The starting design was a 121-residue nanobody modelled against YdfG, an NADP-dependent 3-hydroxy acid dehydrogenase from Dyadobacter. Its CDR3 made most of the contacts, with CDR2 and several framework residues resting alongside. All structures and binding effects described here were computed, not measured.

Target sequence: MSKNIIVSGASGGLGKDVVNKLAGGENNLYVTFGSKKVDTFQDLENVTSQVVDLTDQDAAMNFVNATIEKAGTIQAGIFLAGGYAPGNLHATDDALLEKMFNINFFTAFHLVKPLMKHFETTGGGQFIFIGARPALEADQGKGNFAYALSKSLVFKMAEFINSEGKSKNITATVIVPSTIDTPMNREAMPDADFSKWVSGTDIAENIAFVLSESGAKLRETVLKVYNNG

Starting nanobody: QVQLQESGGGLVQAGGSLRLSCTYSGQVDDDNAFGWFRQAPGKERETVATITESLDLIQYADAVKGRFTISRDNAKDTVYLEMNSLKPEDTAVYYCASFPSRGAADPPMNWGQGTQVTVSS

Predicted complex (target, then binder):
């Protein structure tokens, strides 16, 4: 089934895996990059790329409105934009909190708001967020306090969307990866058992399932893609 | 792959100064950020300072504010930690690390080998 899909924050390995998976599935993808255009998708005729500062509410709204004008109806939003910073409570000040909230929460919120209205008027749609295990397990969030807090807002936002969307055929799913098997992660942990990790392809496959006919009937889903990690 | 090498540790009297250096090599893109971390005997590793150029952000632990300064020299592929007014409580192994500043996933840190700083009373 063909769909028009917004994919935010498509730079990097996860974005590449998600976009490549979905572009192979008869979809039209409207993807954003933060500050620099990546030419990774230039050979994919069903992918339209744009540099959008999603921390700017007006820029995000204009992007959604222009995409609706071009595509007609958007069926899903996949929000991959985010950022990471370490720091426990004692290494966290207001500036770090504000940056993490902007990157991990507001970049999604600025797209959710106009898309929620669109889905309400077009008979439904799906939101897919990327969560974080530190936001669910406080012991894992001690060393990345601001990051974990900012990601916790994503889970709560999904809960509100699912509540408001129940009578409107609107759902929100949070995909929660554990350690993703990347070259950087292997170098950082050379002695780890990589077979316990997940790939960006594994995450992309779970997203594709959520978008499938059967997956679209899931509500209130927090999908922990941890493997044995 | 980013490889990190710390230097500049040693023994110093309380009130003294040291500068730590972390040279990095390999492919470094605009999304790489860096930090200094420390681990005292019997304690967990803790953040000392980070520098995230892509976010225009420099952060310090409360215990080092006003005494330590992190900086990055891109021409020399080096991150520095200037440590002034050192206290015995600053005694620790200091680690340089790199981490991606952007991306949706929770990445692990890429650590250096560490350098010992000892501050005597």

Residues are numbered sequentially along each chain, not by an antibody scheme, and mutations always refer to the binder. CDR3 ran along the target's loop from Gly82 to Pro86 and reached its Tyr147, Lys151 and Met184, while CDR2 lay against the helix bearing the target's Leu96 and Lys99. Each candidate was built on the incumbent, the best design up to that point, and compared with it.

The first candidate, D106F, replaced a CDR3 aspartate lying against the target's Pro134 and Tyr147. With D106F in place, predicted binding rose sharply, and it became the incumbent. Phe106 kept both partners, added the target's Tyr84 and Asn144, and made a backbone hydrogen bond to Tyr147. A ring probably suited these aromatic surroundings better than a carboxylate with no salt-bridge partner.

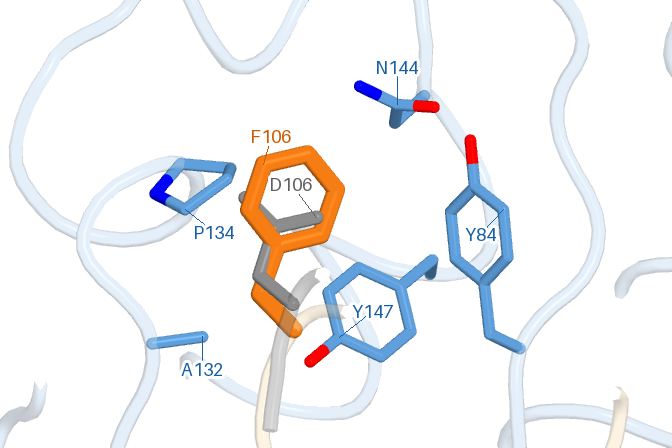
D106F among target Tyr84, Pro134, Asn144 and Tyr147, with the old side chain gray, the new one orange and target residues blue. Only one of the repeated predictions is pictured each time, with dashes for its possible hydrogen bonds; a bond that most other predictions lack is treated as absent in the text.

F99W/A105V changed two CDR3 residues: Phe99 rested on the target's Tyr84 and Pro86, and Ala105 only grazed a largely nonpolar patch. The pair left the nanobody a stronger binder in the model and was carried forward. Trp99 kept the same partners, while Val105 settled against the target's Leu14, Pro177 and Ile180. Either larger side chain may have buried more hydrophobic surface, but their contributions were not separated.

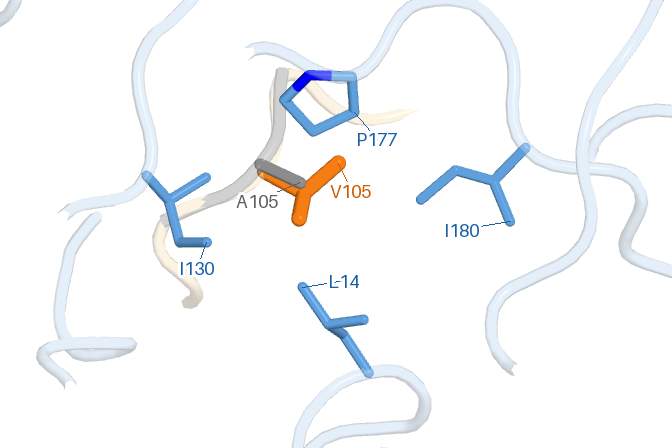
A105V beside target Leu14, Ile130, Pro177 and Ile180.

G103N altered a CDR3 glycine whose backbone hydrogen-bonded to those of the target's Gly82 and Gly83. Judged against the incumbent, it conferred diminished predicted binding. Asn103 kept both bonds, though neighboring Ala104 lost its backbone bond to the target's Leu80. The amide found no partner, which may have been costly so close to the target's main chain.

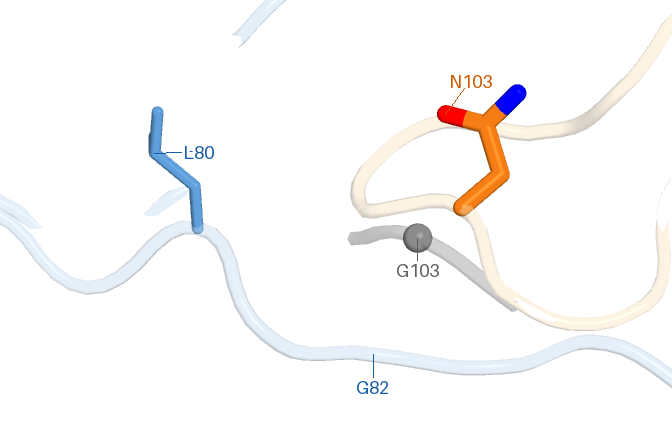
G103N near target Leu80 and Gly82.

P107K replaced the CDR3 proline that lay on the target's Tyr84. Modelling suggested that the binder lost much of its affinity. Lys107 left Tyr84 and merely brushed the target's Met184 and Asn185, and the binder's Pro100, Val105 and Phe106 each lost a contact. The proline probably both covered the tyrosine and braced the loop.

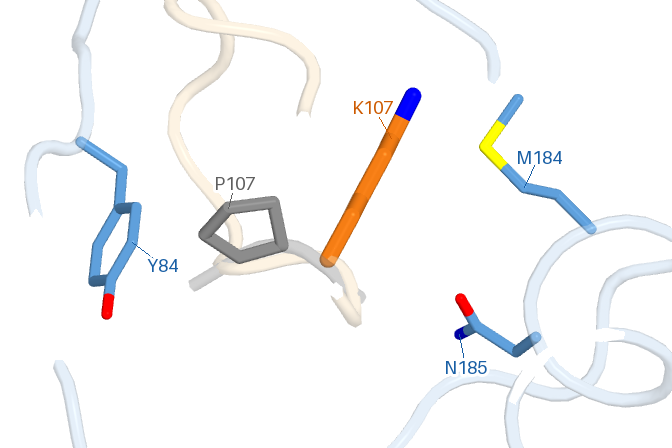
P107K with target Tyr84, Met184 and Asn185.

G103T returned to the glycine paired with the target's Gly82 and Gly83. Following this mutation, the nanobody was predicted to bind about as strongly as before, and the incumbent stayed. Thr103 preserved the backbone bonds and leaned on Gly83, perhaps offsetting the cost of a side chain here. The bond from Ala104 to the target's Leu80 vanished again, so its loss alone could not explain the asparagine result.

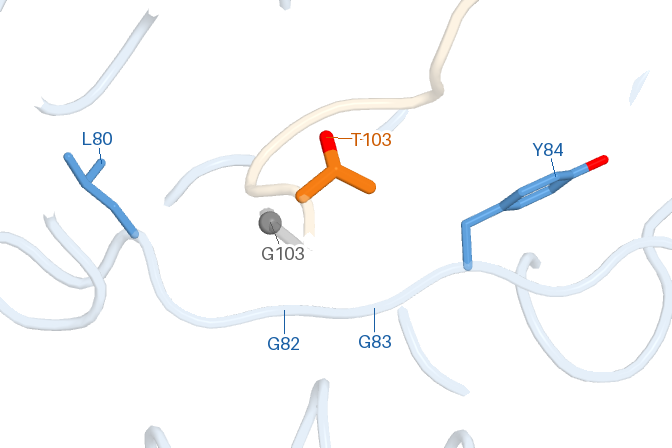
G103T beside target Leu80, Gly82, Gly83 and Tyr84.

A104Y enlarged a CDR3 alanine that nestled against the target's Leu80 and Ile130, with backbone hydrogen bonds to Leu80 and Lys151. The effect on computed binding was a reduction. Tyr104 gave up all these contacts for the target's Gly13, and the binder's Gly103 lost its bond to Gly83. The ring was probably too large for the alanine's niche and displaced the loop.

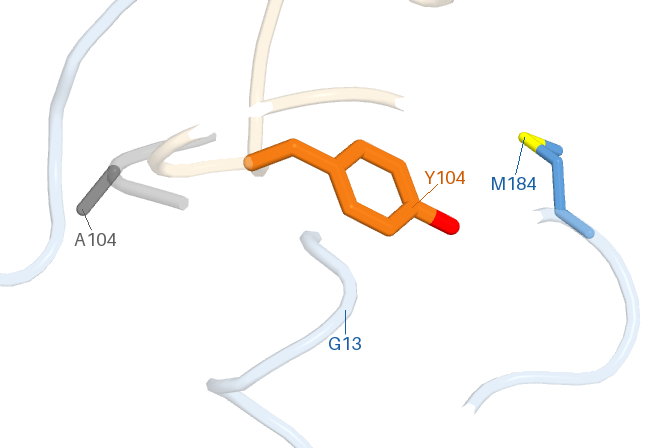
A104Y near target Gly13 and Met184, with the old binder laid onto the new pose.

L57N/G103Q combined a change to the CDR2 leucine on the target's Ala95, Leu96 and Lys99 with another at the backbone-paired Gly103. With both in place, predicted binding fell. Asn57 hardly reached the helix, while Gln103 kept the backbone bonds and added nothing. Lost hydrophobic contact and an unpartnered amide were both plausible causes.

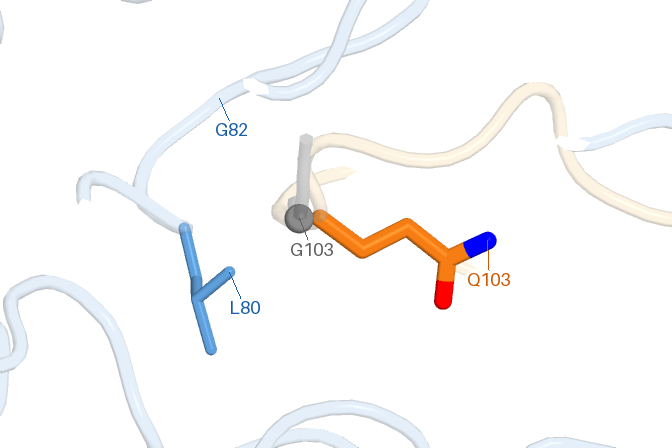
G103Q near target Leu80 and Gly82.

D29G/Q59R/S101P touched all three CDRs. Asp29 had formed a salt bridge with the target's Lys37, Gln59 lay on its Leu96, and Ser101 paired backbones with its Tyr84. The combination left the nanobody a weaker binder by prediction. Arg59 gained a salt bridge to the target's Asp93 and Pro101 kept the backbone bond, but Gly29 lost contact and Phe106 shed several interactions. The new charge pair apparently did not cover these losses, though no single mutation could be blamed.

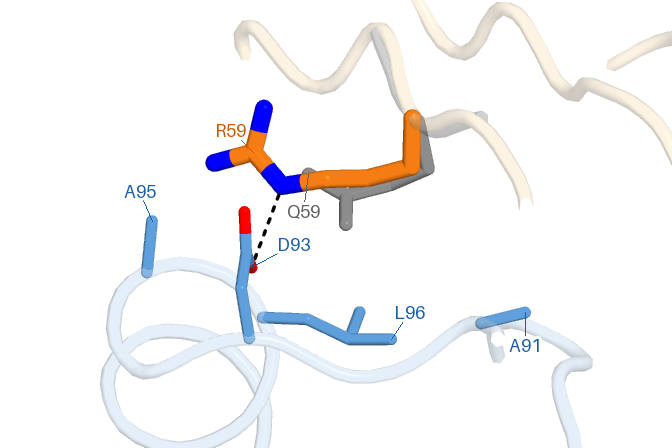
Q59R among target Ala91, Asp93, Ala95 and Leu96.

F106H/P107D changed both of the adjacent CDR3 residues on the target's Tyr84, of which Phe106 also reached Pro134, Asn144 and Tyr147. Against the incumbent, it conferred greatly diminished binding in the model. His106 retained only Tyr84, and Asp107 had no stable partner. As with P107K, putting a charge in place of the proline may have unsettled this stretch, although the histidine could also have contributed.

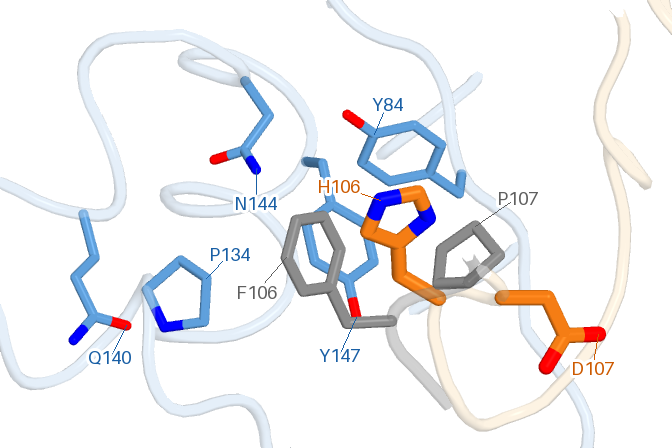
F106H/P107D with target Tyr84, Pro134, Gln140, Asn144 and Tyr147.

W99V shrank the CDR3 side chain spanning the target's Tyr84 and Pro86. Modelling suggested a large loss of affinity. Val99 still touched Tyr84 but no longer reached Pro86, implying that a broad ring was needed to cover both.

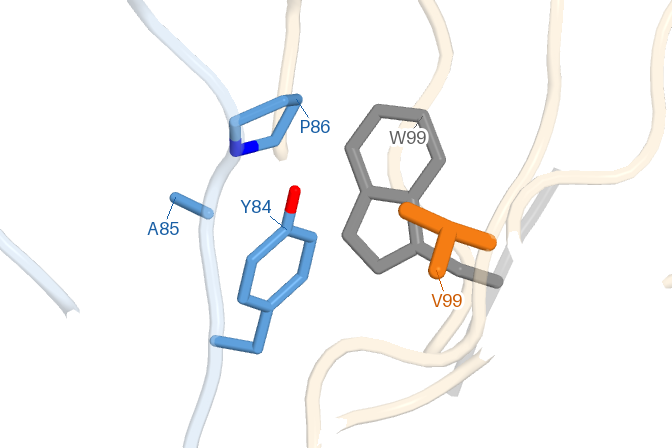
W99V beside target Tyr84, Ala85 and Pro86.

W99F/S101N/M109W altered that tryptophan, the serine backbone-bonded to the target's Tyr84, and a methionine only skimming its Tyr84 and Ala188. Following these mutations, the nanobody was predicted to bind far more weakly. It could not be placed reliably on the target, so no contacts explained the result. Phe99 had been accommodated in earlier designs, which cast some suspicion on the other two changes or on the combination.

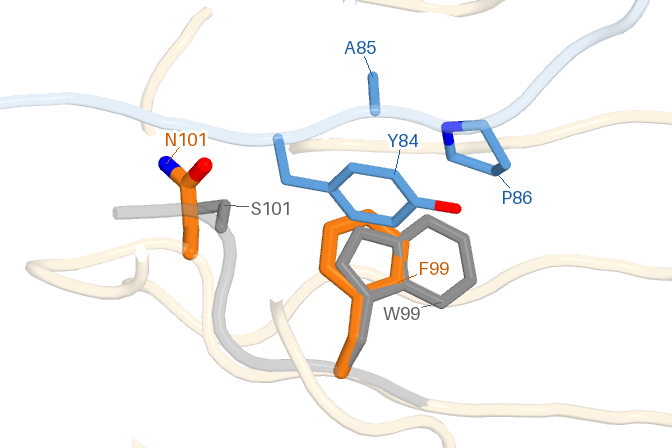
W99F and S101N near target Tyr84, Ala85 and Pro86, with the variant laid onto the earlier design's pose.

T52S/P100L/F106P changed a CDR2 threonine with no persistent contact, the CDR3 proline on the target's Met184, and the phenylalanine among its Tyr84, Pro134, Asn144 and Tyr147. The effect on predicted binding was an improvement, and this candidate became the incumbent. Ser52 remained off the target, Leu100 kept Met184, and Pro106 held only the two tyrosines. The contacts did not account for the gain. A second proline beside Pro107 may have stiffened the loop, or leucine may have fitted the methionine better, but neither was tested alone.

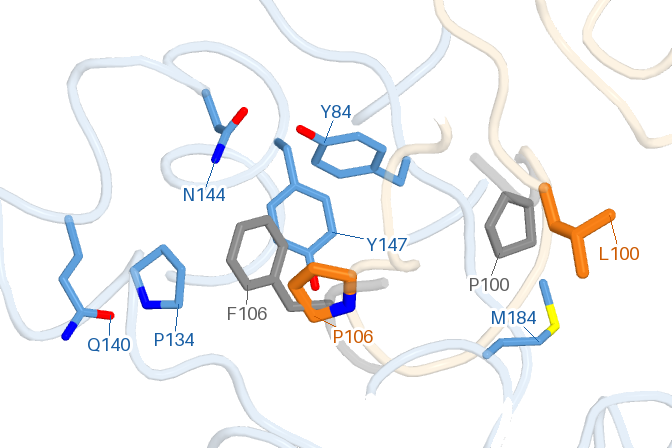
F106P and P100L with target Tyr84, Pro134, Gln140, Asn144, Tyr147 and Met184.

R102L replaced a CDR3 arginine resting on the target's Ile103. With it in place, computed binding stayed level, and it was not adopted. Leu102 made only glancing contact with the target's Gly82, Gly83 and Ile103, suggesting that neither the charge nor that packing was essential.

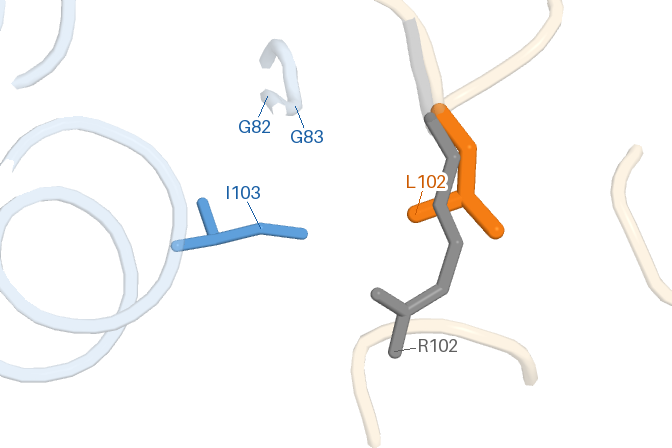
R102L near target Gly82, Gly83 and Ile103.

Q59W put a bulky ring in place of the CDR2 glutamine on the target's Leu96. It left the nanobody a much weaker binder in the model. Trp59 lay on the target's Ala91 and hydrogen-bonded to its Asp93, but the binder's Thr47 lost Ala91 and its Leu57 lost Leu96. The indole probably crowded its neighbors off their partners.

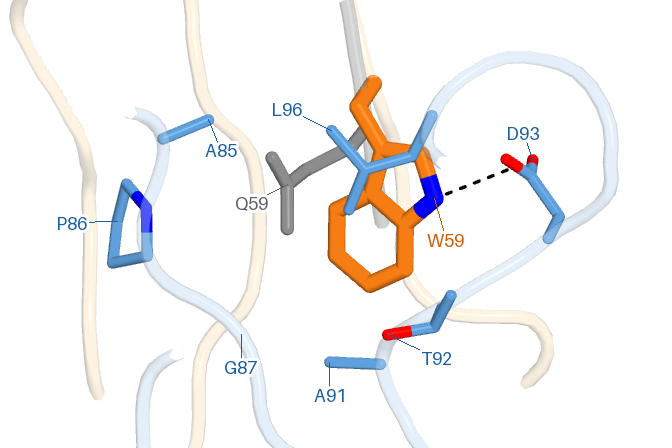
Q59W among target Pro86, Ala91, Asp93 and Leu96.

D30T/R102K/P108W changed a CDR1 aspartate grazing the target's Lys36, the arginine on its Ile103, and the CDR3 proline on its Met184 and Asn185. Judged against the incumbent, the set conferred diminished predicted binding. Thr30 and Lys102 behaved much like their predecessors, while Trp108 exchanged the target's Met184 for Met189. Losing the compact proline was a plausible cause, though it was not isolated.

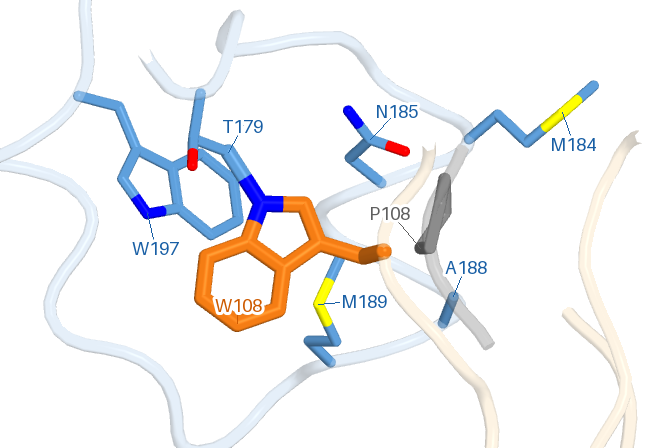
P108W among target Met184, Asn185, Ala188 and Met189.

The best design overall was thus the T52S/P100L/F106P candidate, which differed from the start by T52S/F99W/P100L/A105V/D106P. It was predicted to bind far better than the starting nanobody, with a confidently modelled interface.

Final nanobody: QVQLQESGGGLVQAGGSLRLSCTYSGQVDDDNAFGWFRQAPGKERETVATISESLDLIQYADAVKGRFTISRDNAKDTVYLEMNSLKPEDTAVYYCASWLSRGAVPPPMNWGQGTQVTVSS

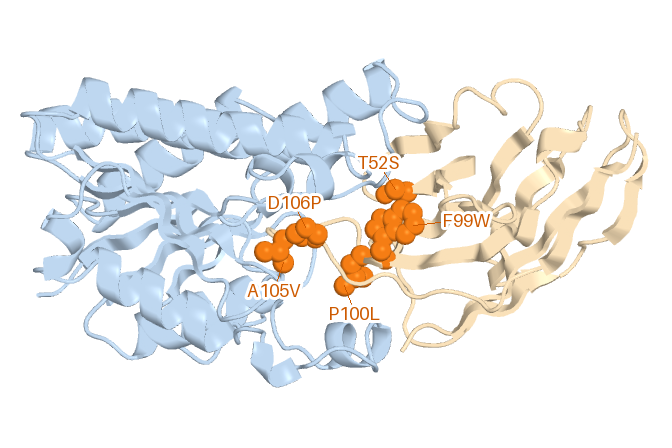
The whole final complex, with the target pale blue, the binder pale orange and side chains that differ from the start as orange spheres.

For this target, the predictions favored a largely nonpolar CDR3 fitted around the target's Tyr84. That meant an aromatic at binder position 99 spanning Tyr84 and Pro86, phenylalanine or proline at 106 against Tyr84 and Tyr147, and proline at 107. Binder positions 101 and 103 supplied backbone hydrogen bonds to the same target loop, with glycine or threonine preferred over an amide at 103. Alanine suited 104, beside the target's Leu80 and Ile130.

With less certainty, since they were tested only in combinations, the models favored binder Val105 on the target's Pro177 and Ile180, binder Leu100 and Pro108 on its Met184, and binder Leu57 on its Ala95 and Leu96. Binder position 102 appeared tolerant. The predictions argued against charges at binder positions 106 and 107, a small side chain at 99, and large rings at 59 or 104.